The target is an HTH domain-containing protein from Eubacteriales.

Target sequence: MTGKLSTFERRIEILFFIISSKKVTLSELSKRYSVHKNTVYNDITFLGRYAPIRAKSGVNGGIFLMEDYHNRVFRYLSYDEERVLTEIIDTLDQPEKNIVSNIINKFSMPKTAI

Starting binder: MSPSDRRLAAFVDALARSDDTEDPGDRRISAAFIIVALMREARKGRGGYDPDDPGDREAARRAARFAAETLRSHPEVARYLTDEEWDLLGR

Predicted starting complex, target first:
Amino acid sequence: MTGKLSTFERRIEILFFIISSKKVTLSELSKRYSVHKNTVYNDITFLGRYAPIRAKSGVNGGIFLMEDYHNRVFRYLSYDEERVLTEIIDTLDQPEKNIVSNIINKFSMPKTAI
Amino acid sequence: MSPSDRRLAAFVDALARSDDTEDPGDRRISAAFIIVALMREARKGRGGYDPDDPGDREAARRAARFAAETLRSHPEVARYLTDEEWDLLGR
Repeated sequence: MTGKLSTFERRIEILFFIISSKKVTLSELSKRYSVHKNTVYNDITFLGRYAPIRAKSGVNGGIFLMEDYHNRVFRYLSYDEERVLTEIIDTLDQPEKNIVSNIINKFSMPKTAI
Repeated sequence: MSPSDRRLAAFVDALARSDDTEDPGDRRISAAFIIVALMREARKGRGGYDPDDPGDREAARRAARFAAETLRSHPEVARYLTDEEWDLLGR
């Protein structure tokens, strides 16, 4: 039980474990890293500030990473949102025109015809 | 139903299933952006990062390498990273 991962190391390891697995449980993580479930819960809560990680109880419960990172973490514009902003930009004066242009550039959805 | 509503409905349906997507690359891209946020927090002395701990430095280096490699192989999303975010990953 000695030589254990630091809090930061453990949180990184948990992230990689969740990526490689569709679903894990607090019990599995508690066992894997030799820490109490409350410690794992705190780690998941910390990671959840930056990503859509969910925990469900019950037979089919577990911890999993939601895969809509574009809409949750980085807030990509929908096609309608981008279209409306593009239409509006022609009616704006500087500096608002530049601000809206930057919003479009930062948050446009990736296109398949790249 | 608006296109935004259709996409949200598709996301909710995917979330309700245990096998979210069949493309594991989406989870890797998600993890890469999470790692950018974690590196930003580590620079602020948050998230338990101790810059004097060699284990923490190695874990951060490994995570940053994974994120940089993942994003470089996905230029369609990497173009949205700022220079500051690339610096957080060590490049």

Every structure here is a prediction, and every effect on binding is computed from the modelled interface rather than measured.

## Step 1: F11R and E41R

With the binder replacements F11R and E41R, predicted affinity falls below that of the template, the best design so far. Binder Glu41 lies against target Tyr50 and hydrogen-bonds to it, while binder Phe11 has no stable partner. The variant cannot be placed reliably, so losing that hydrogen bond is only a possible cause.

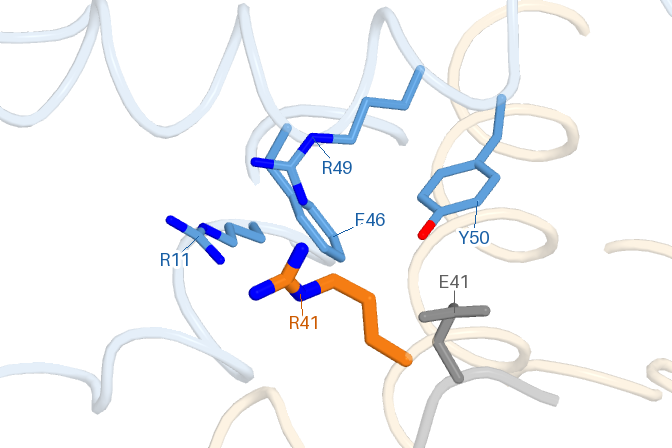
E41R overlaid on the earlier pose, with the old side chain gray, the new one orange, and target Arg11, Phe46, Arg49 and Tyr50 blue. Throughout, dashed lines are the polar contacts of just the one model drawn; the discussion ignores those that don't recur across predictions.

## Step 2: R7V and I34K

R7V with I34K is predicted to strongly disfavor complex formation. Binder Arg7 makes no lasting contact, but Ile34 rests on target Leu15 and Ala51. No dependable complex emerges, plausibly because lysine brings a charge into this nonpolar patch.

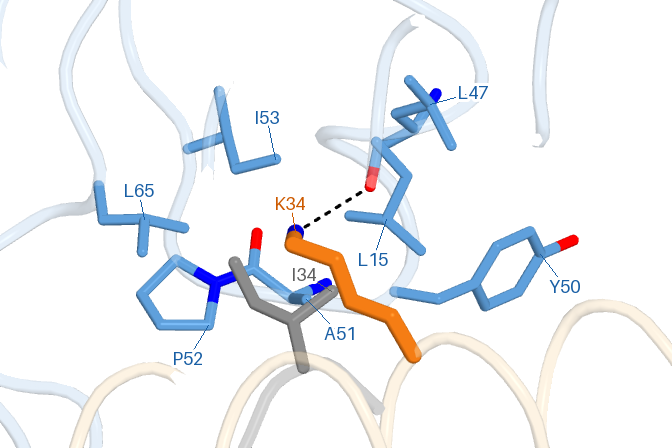
I34K among target Leu15, Leu47, Tyr50 and Ala51.

## Step 3: F33M and M39R

For F33M and M39R, predicted binding moves downward. In the template's second helix, Phe33 meets target Phe74 and Met39 meets target Phe8. Either nonpolar contact may suffer, but the variant's placement is too uncertain to tell.

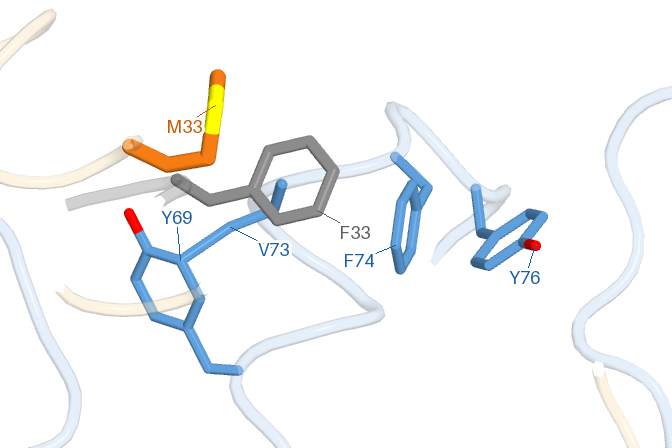
F33M beside target Tyr69, Val73, Phe74 and Tyr76.

## Step 4: G47E and Y80F

The binder bearing G47E and Y80F greatly underperforms the template in prediction and finds no convincing pose. Its loop residue Gly47 originally grazes target Thr7, Phe8, Arg11 and Phe46, while its Tyr80 has no regular partner. The loop may need glycine's small size or flexibility.

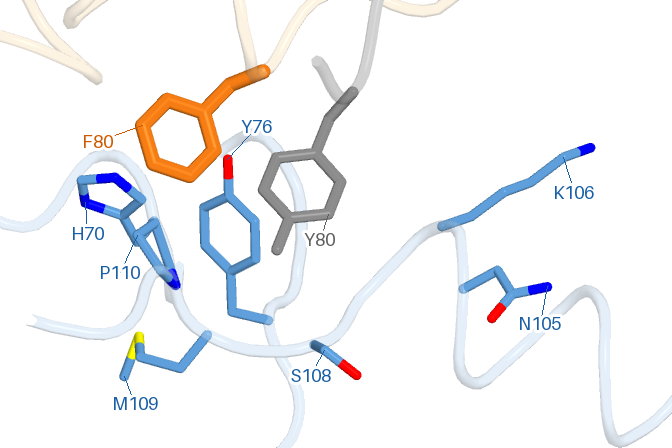
Y80F overlaid on the earlier pose, near target His70, Tyr76 and Lys106.

## Step 5: F33M and E76V

After F33M and E76V, the binder is expected to lose affinity, and its position becomes uncertain. Binder Glu76 has no steady contact to lose. Removing the Phe33 ring from target Phe74 is shared with step 3, which makes it a suspect, although neither step isolates it.

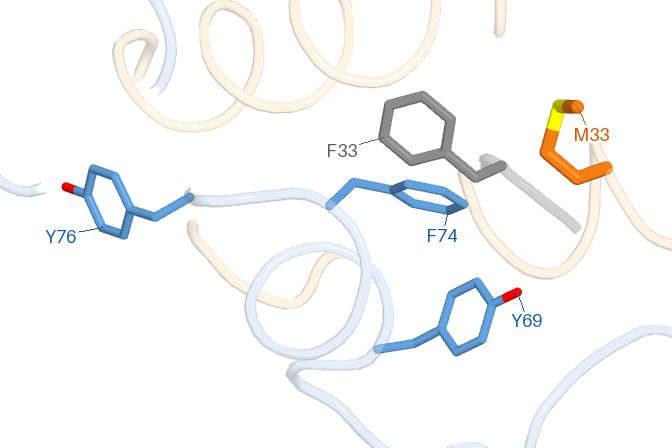
F33M with target Tyr69, Phe74 and Tyr76.

## Step 6: L38F and R62H

As for L38F and R62H, modelled binding ends up worse. Binder Leu38 sits among target Phe46, Leu47 and Tyr50, and binder Arg62 forms a salt bridge with target Glu13. A rigid ring may crowd the first site and histidine may weaken the second, but no reliable structure confirms this.

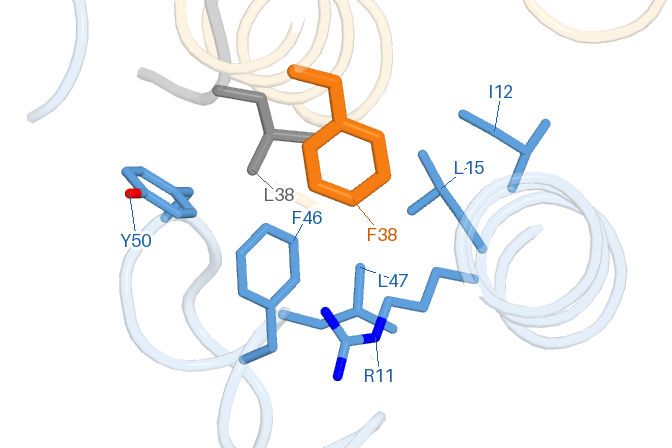
L38F surrounded by target Ile12, Leu15, Phe46, Leu47 and Tyr50.

## Step 7: R27K and I34T

With R27K and I34T, predicted affinity improves. Binder Arg27 only brushes target Ile19 and Leu65, whereas Lys27 forms a salt bridge with target Glu67. Binder Thr34 keeps target Leu15 and Ala51 and adds Tyr50 as the pose shifts. Threonine is branched like isoleucine but smaller, which may let the helix settle. Both replacements enter the template.

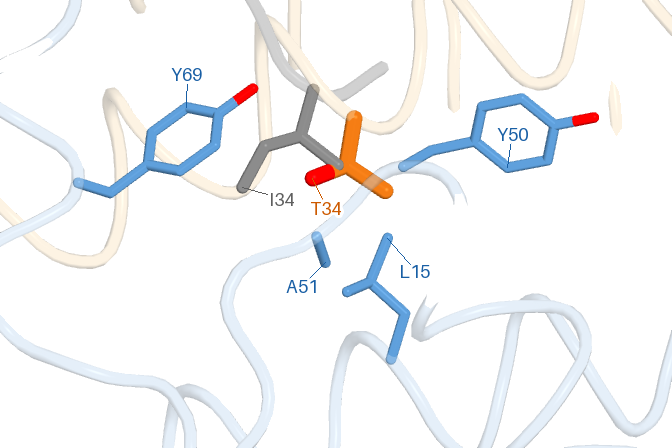
I34T near target Leu15, Tyr50 and Ala51, with the old binder overlaid on the new pose.

## Step 8: K27Y and T34Q

K27Y with T34Q is expected to weigh heavily against complex formation. Binder Tyr27 exchanges the salt bridge for contacts with target Lys22 and Leu65. Binder Gln34 keeps threonine's partners and hydrogen-bonds to the backbone of target Leu47. The binder moves, its Ala59 gaining target Ile12 and its Met39 losing target Phe8. The added hydrogen bond apparently cannot offset the other changes.

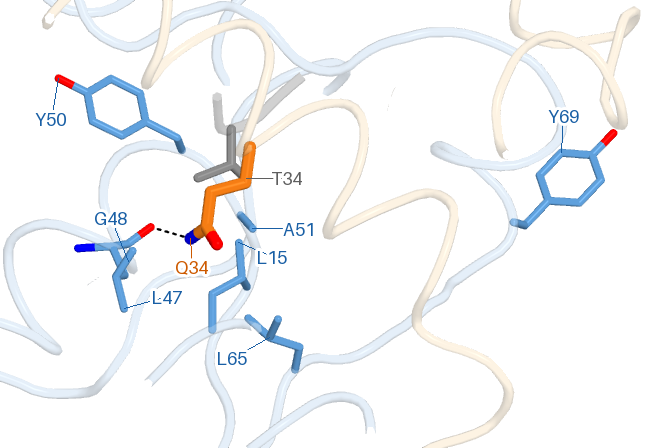
T34Q beside target Leu15, Leu47, Tyr50 and Ala51.

## Step 9: L38M and Y80R

For L38M and Y80R, the predicted direction of binding is upward. In a shifted pose, binder Met38 retains target Phe46 and Leu47, gives up Tyr50, and reaches Arg11 and Ile12. Its flexible chain may fit this pocket better than leucine or phenylalanine. Binder Arg80 meets target Tyr76, where the old tyrosine had no steady contact. Either could help, and both are carried forward.

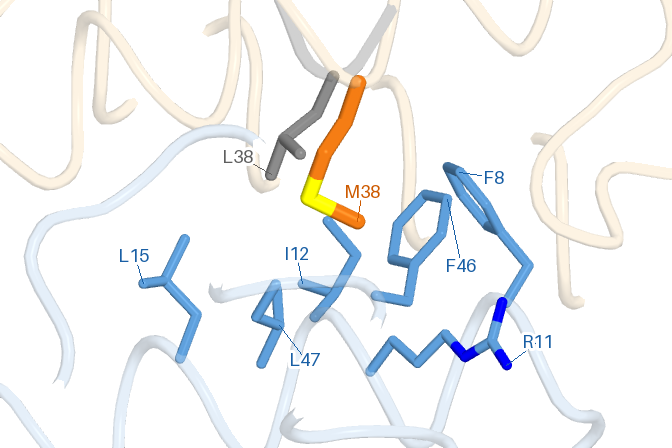
L38M among target Arg11, Ile12, Phe46 and Leu47, with the old binder overlaid on the new pose.

## Step 10: A37I and Y49M

The binder bearing A37I and Y49M is predicted to fall far short of the template. Its Ile37 still touches target Tyr50, and its Met49 still touches target Phe8. However, the binder shifts: its Ile35 leaves target Phe16, its Met38 leaves target Arg11, and its Glu41 loses the hydrogen bond to target Tyr50. Extra bulk at position 37 may displace the helix.

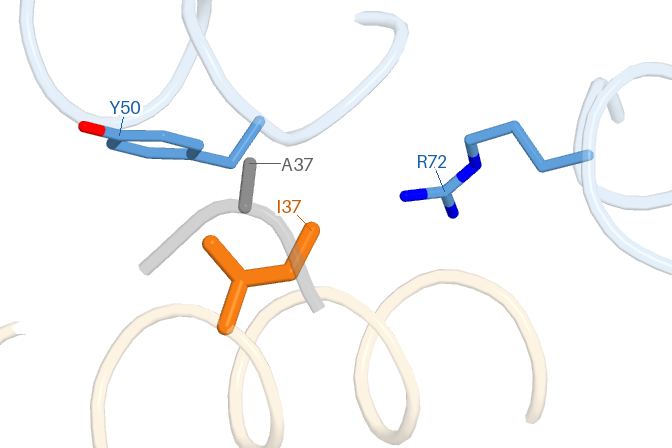
A37I next to target Tyr50 and Arg72.

## Step 11: D19P and D56Y

After D19P and D56Y, the binder shows a large loss in computed affinity. Its position 19 has no stable contact either way. Binder Tyr56 keeps target Phe8 and removes a like charge near target Glu9, but sacrifices aspartate's hydrogen bond to target Ser6. Binder Met38 and Tyr49 gain contacts as the pose moves, while Phe66 loses target Ile19. The lost bond may matter, as may proline's backbone constraint.

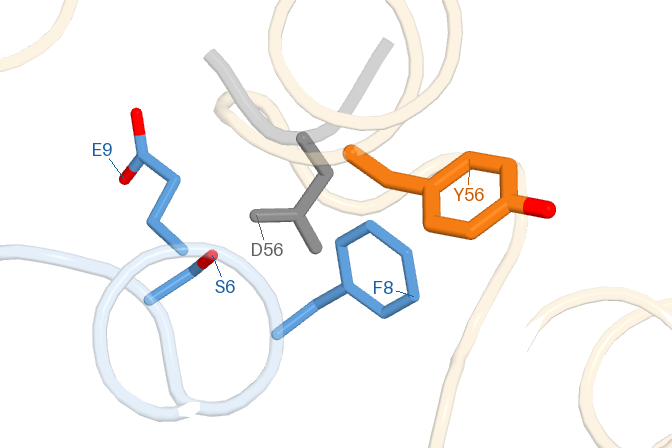
D56Y facing target Ser6, Phe8 and Glu9.

## Step 12: A42H and G47D

As for A42H and G47D, predicted binding ends up far worse. Where the small residues only skim the surface, binder His42 leans on target Phe8, and binder Asp47 touches target Phe46 and forms a salt bridge with Arg49. Yet binder Met38 trades target Arg11 for Tyr50, and binder Glu41 loses its hydrogen bond. As in step 10, larger side chains seem to disturb the surrounding fit.

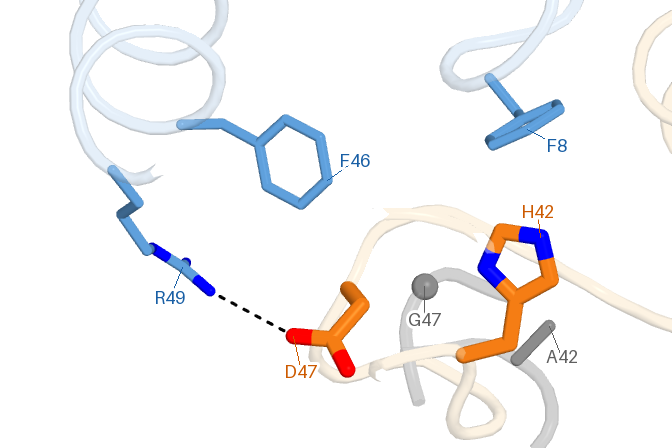
G47D and A42H near target Phe8, Phe46 and Arg49, with the old binder overlaid on the new pose.

## Step 13: F33Y and V77M

With F33Y and V77M, predicted affinity is essentially unaltered, so the template stays. By now binder Phe33 only grazes target Tyr69, and Tyr33 has no lasting contact. Neither residue at binder position 77 engages the target. Although the pose shifts, little seems at stake here.

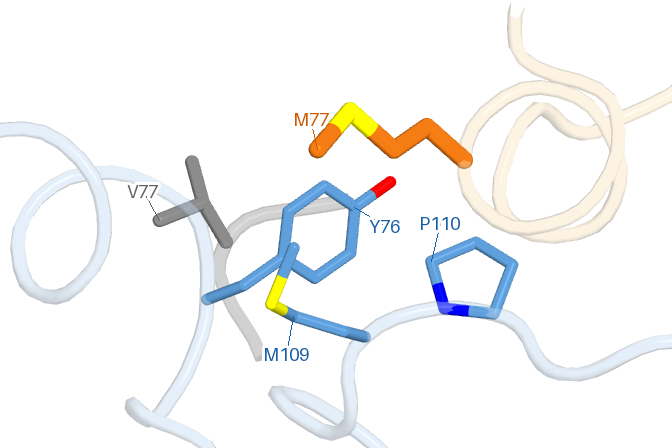
V77M near target Tyr76, Met109 and Pro110, with the old binder overlaid on the new pose.

## Step 14: D26L and T34Q

D26L with T34Q strongly disfavors the modelled complex. Binder Asp26 touches target His70 and forms a salt bridge with Arg75, whereas Leu26 merely brushes target Val73. Binder Gln34 again bonds to the backbone of target Leu47 in a shifted pose. Glutamine may be too long here, but both steps that test it also remove a salt bridge.

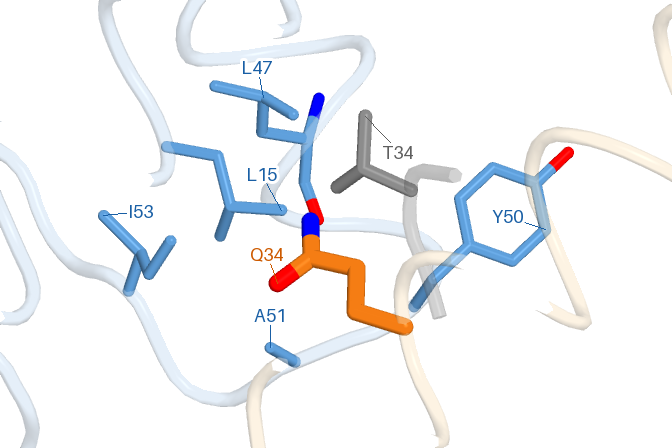
T34Q among target Leu15, Leu47, Tyr50 and Ala51, with the old binder overlaid on the new pose.

## Step 15: F11M and P24T

For F11M and P24T, computed binding moves upward. Binder Phe11 touches target Leu85 in the template, while Met11 lies across target Glu13, Phe16 and Phe17. Binder position 24 has no steady contact before or after.

The shifted first helix also gains a hydrogen bond from Ser4 to target Glu9, a salt bridge from Arg7 to target Glu13, and contact between Leu8 and target Ile12. These gains plausibly outweigh binder Arg62 losing its bridge to target Glu13 and binder Phe66 leaving target Ile19. Both replacements join the template.

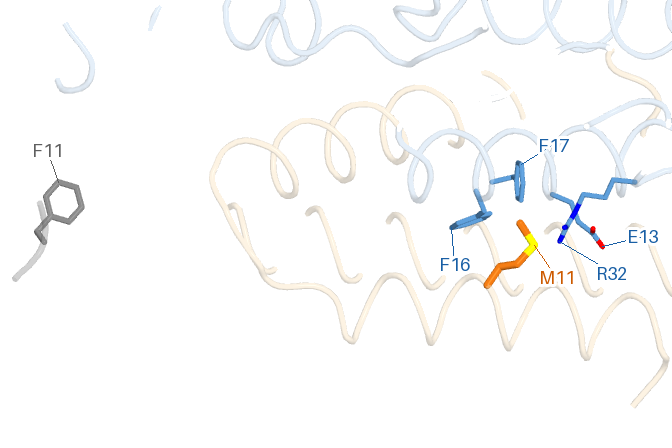
F11M against target Glu13, Phe16 and Phe17, with the old binder overlaid on the new pose.

## Step 16: F66L and E76R

The binder bearing F66L and E76R is predicted to underperform the template. Its Leu66 still meets target Phe16, though perhaps less well than an aromatic ring. Binder Glu76 skims target Phe74, while Arg76 skims target Arg75, Tyr76 and Phe107. These modest contact changes do not clearly explain the decline.

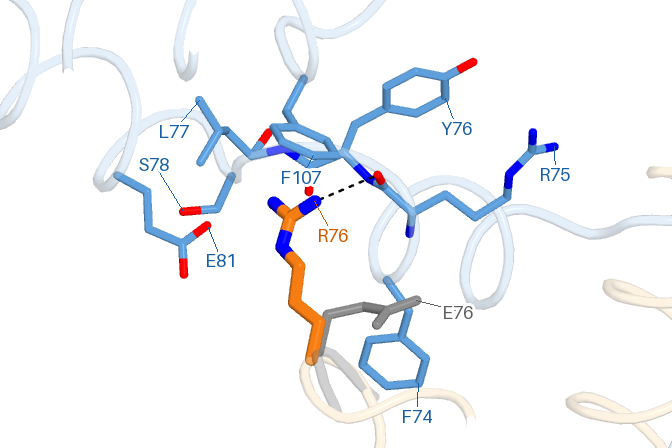
E76R near target Phe74, Arg75, Tyr76 and Phe107, with the old binder overlaid on the new pose.

## Step 17: A31E and A37V

After A31E and A37V, a large loss of affinity is expected, and no trustworthy pose remains. Binder Ala31 faces target Ile19, and binder Ala37 faces target Tyr50. Charge against the first or branching against the second could prevent close approach.

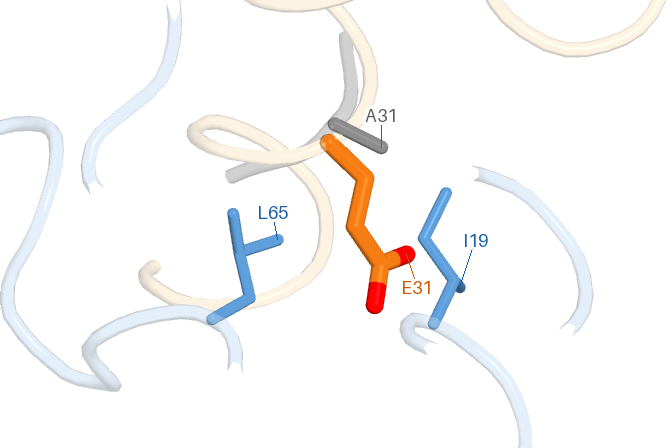
A31E beside target Ile19 and Leu65.

## What the predictions favor

The best design carries R27K, I34T, L38M, Y80R, F11M and P24T, and is predicted to bind far better than the starting binder.

Final binder: MSPSDRRLAAMVDALARSDDTEDTGDKRISAAFTIVAMMREARKGRGGYDPDDPGDREAARRAARFAAETLRSHPEVARRLTDEEWDLLGR

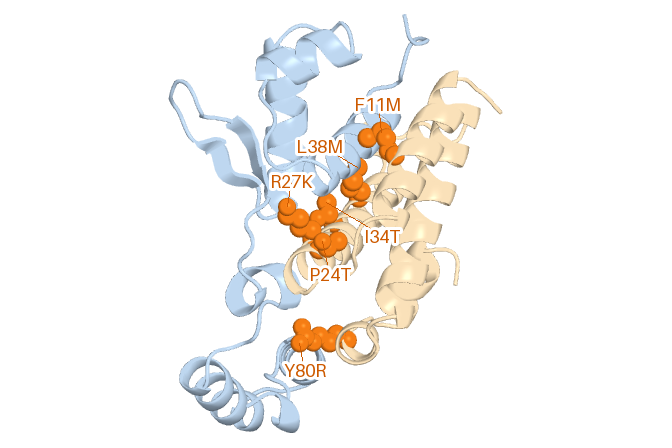
The final complex, with the target pale blue, the binder pale orange, and side chains that differ from the start as orange spheres.

The predictions favor close, largely nonpolar packing along the binder's second helix. Small Ala31 and Ala37 face target Ile19 and Tyr50, compact Thr34 meets target Leu15 and Ala51, and flexible Met38 reaches target Arg11, Ile12, Phe46 and Leu47. Hydrophobic binder residues at 8, 11, 12, 15, 35 and 66 surround target Phe16, while binder Tyr49, Ala59 and Ala60 cover target Phe8.

Hydrogen bonds complete the interface: binder Ser4 to target Glu9, Glu41 to target Tyr50, Asp56 to target Ser6, the Gly47 backbone to target Arg11, and Arg80 to the backbones of target Phe74 and Lys106. Binder Arg7 supplies a positive charge for target Glu13.

Because the replacements come in pairs, rules for single positions remain inferences. The predictions argue against enlarging binder positions 31, 37 and 47, placing long polar side chains at 34 or a ring at 38, and giving up the hydrogen bonds at 41 and 56. They favor keeping these close-fitting positions compact while bringing the first helix onto the target.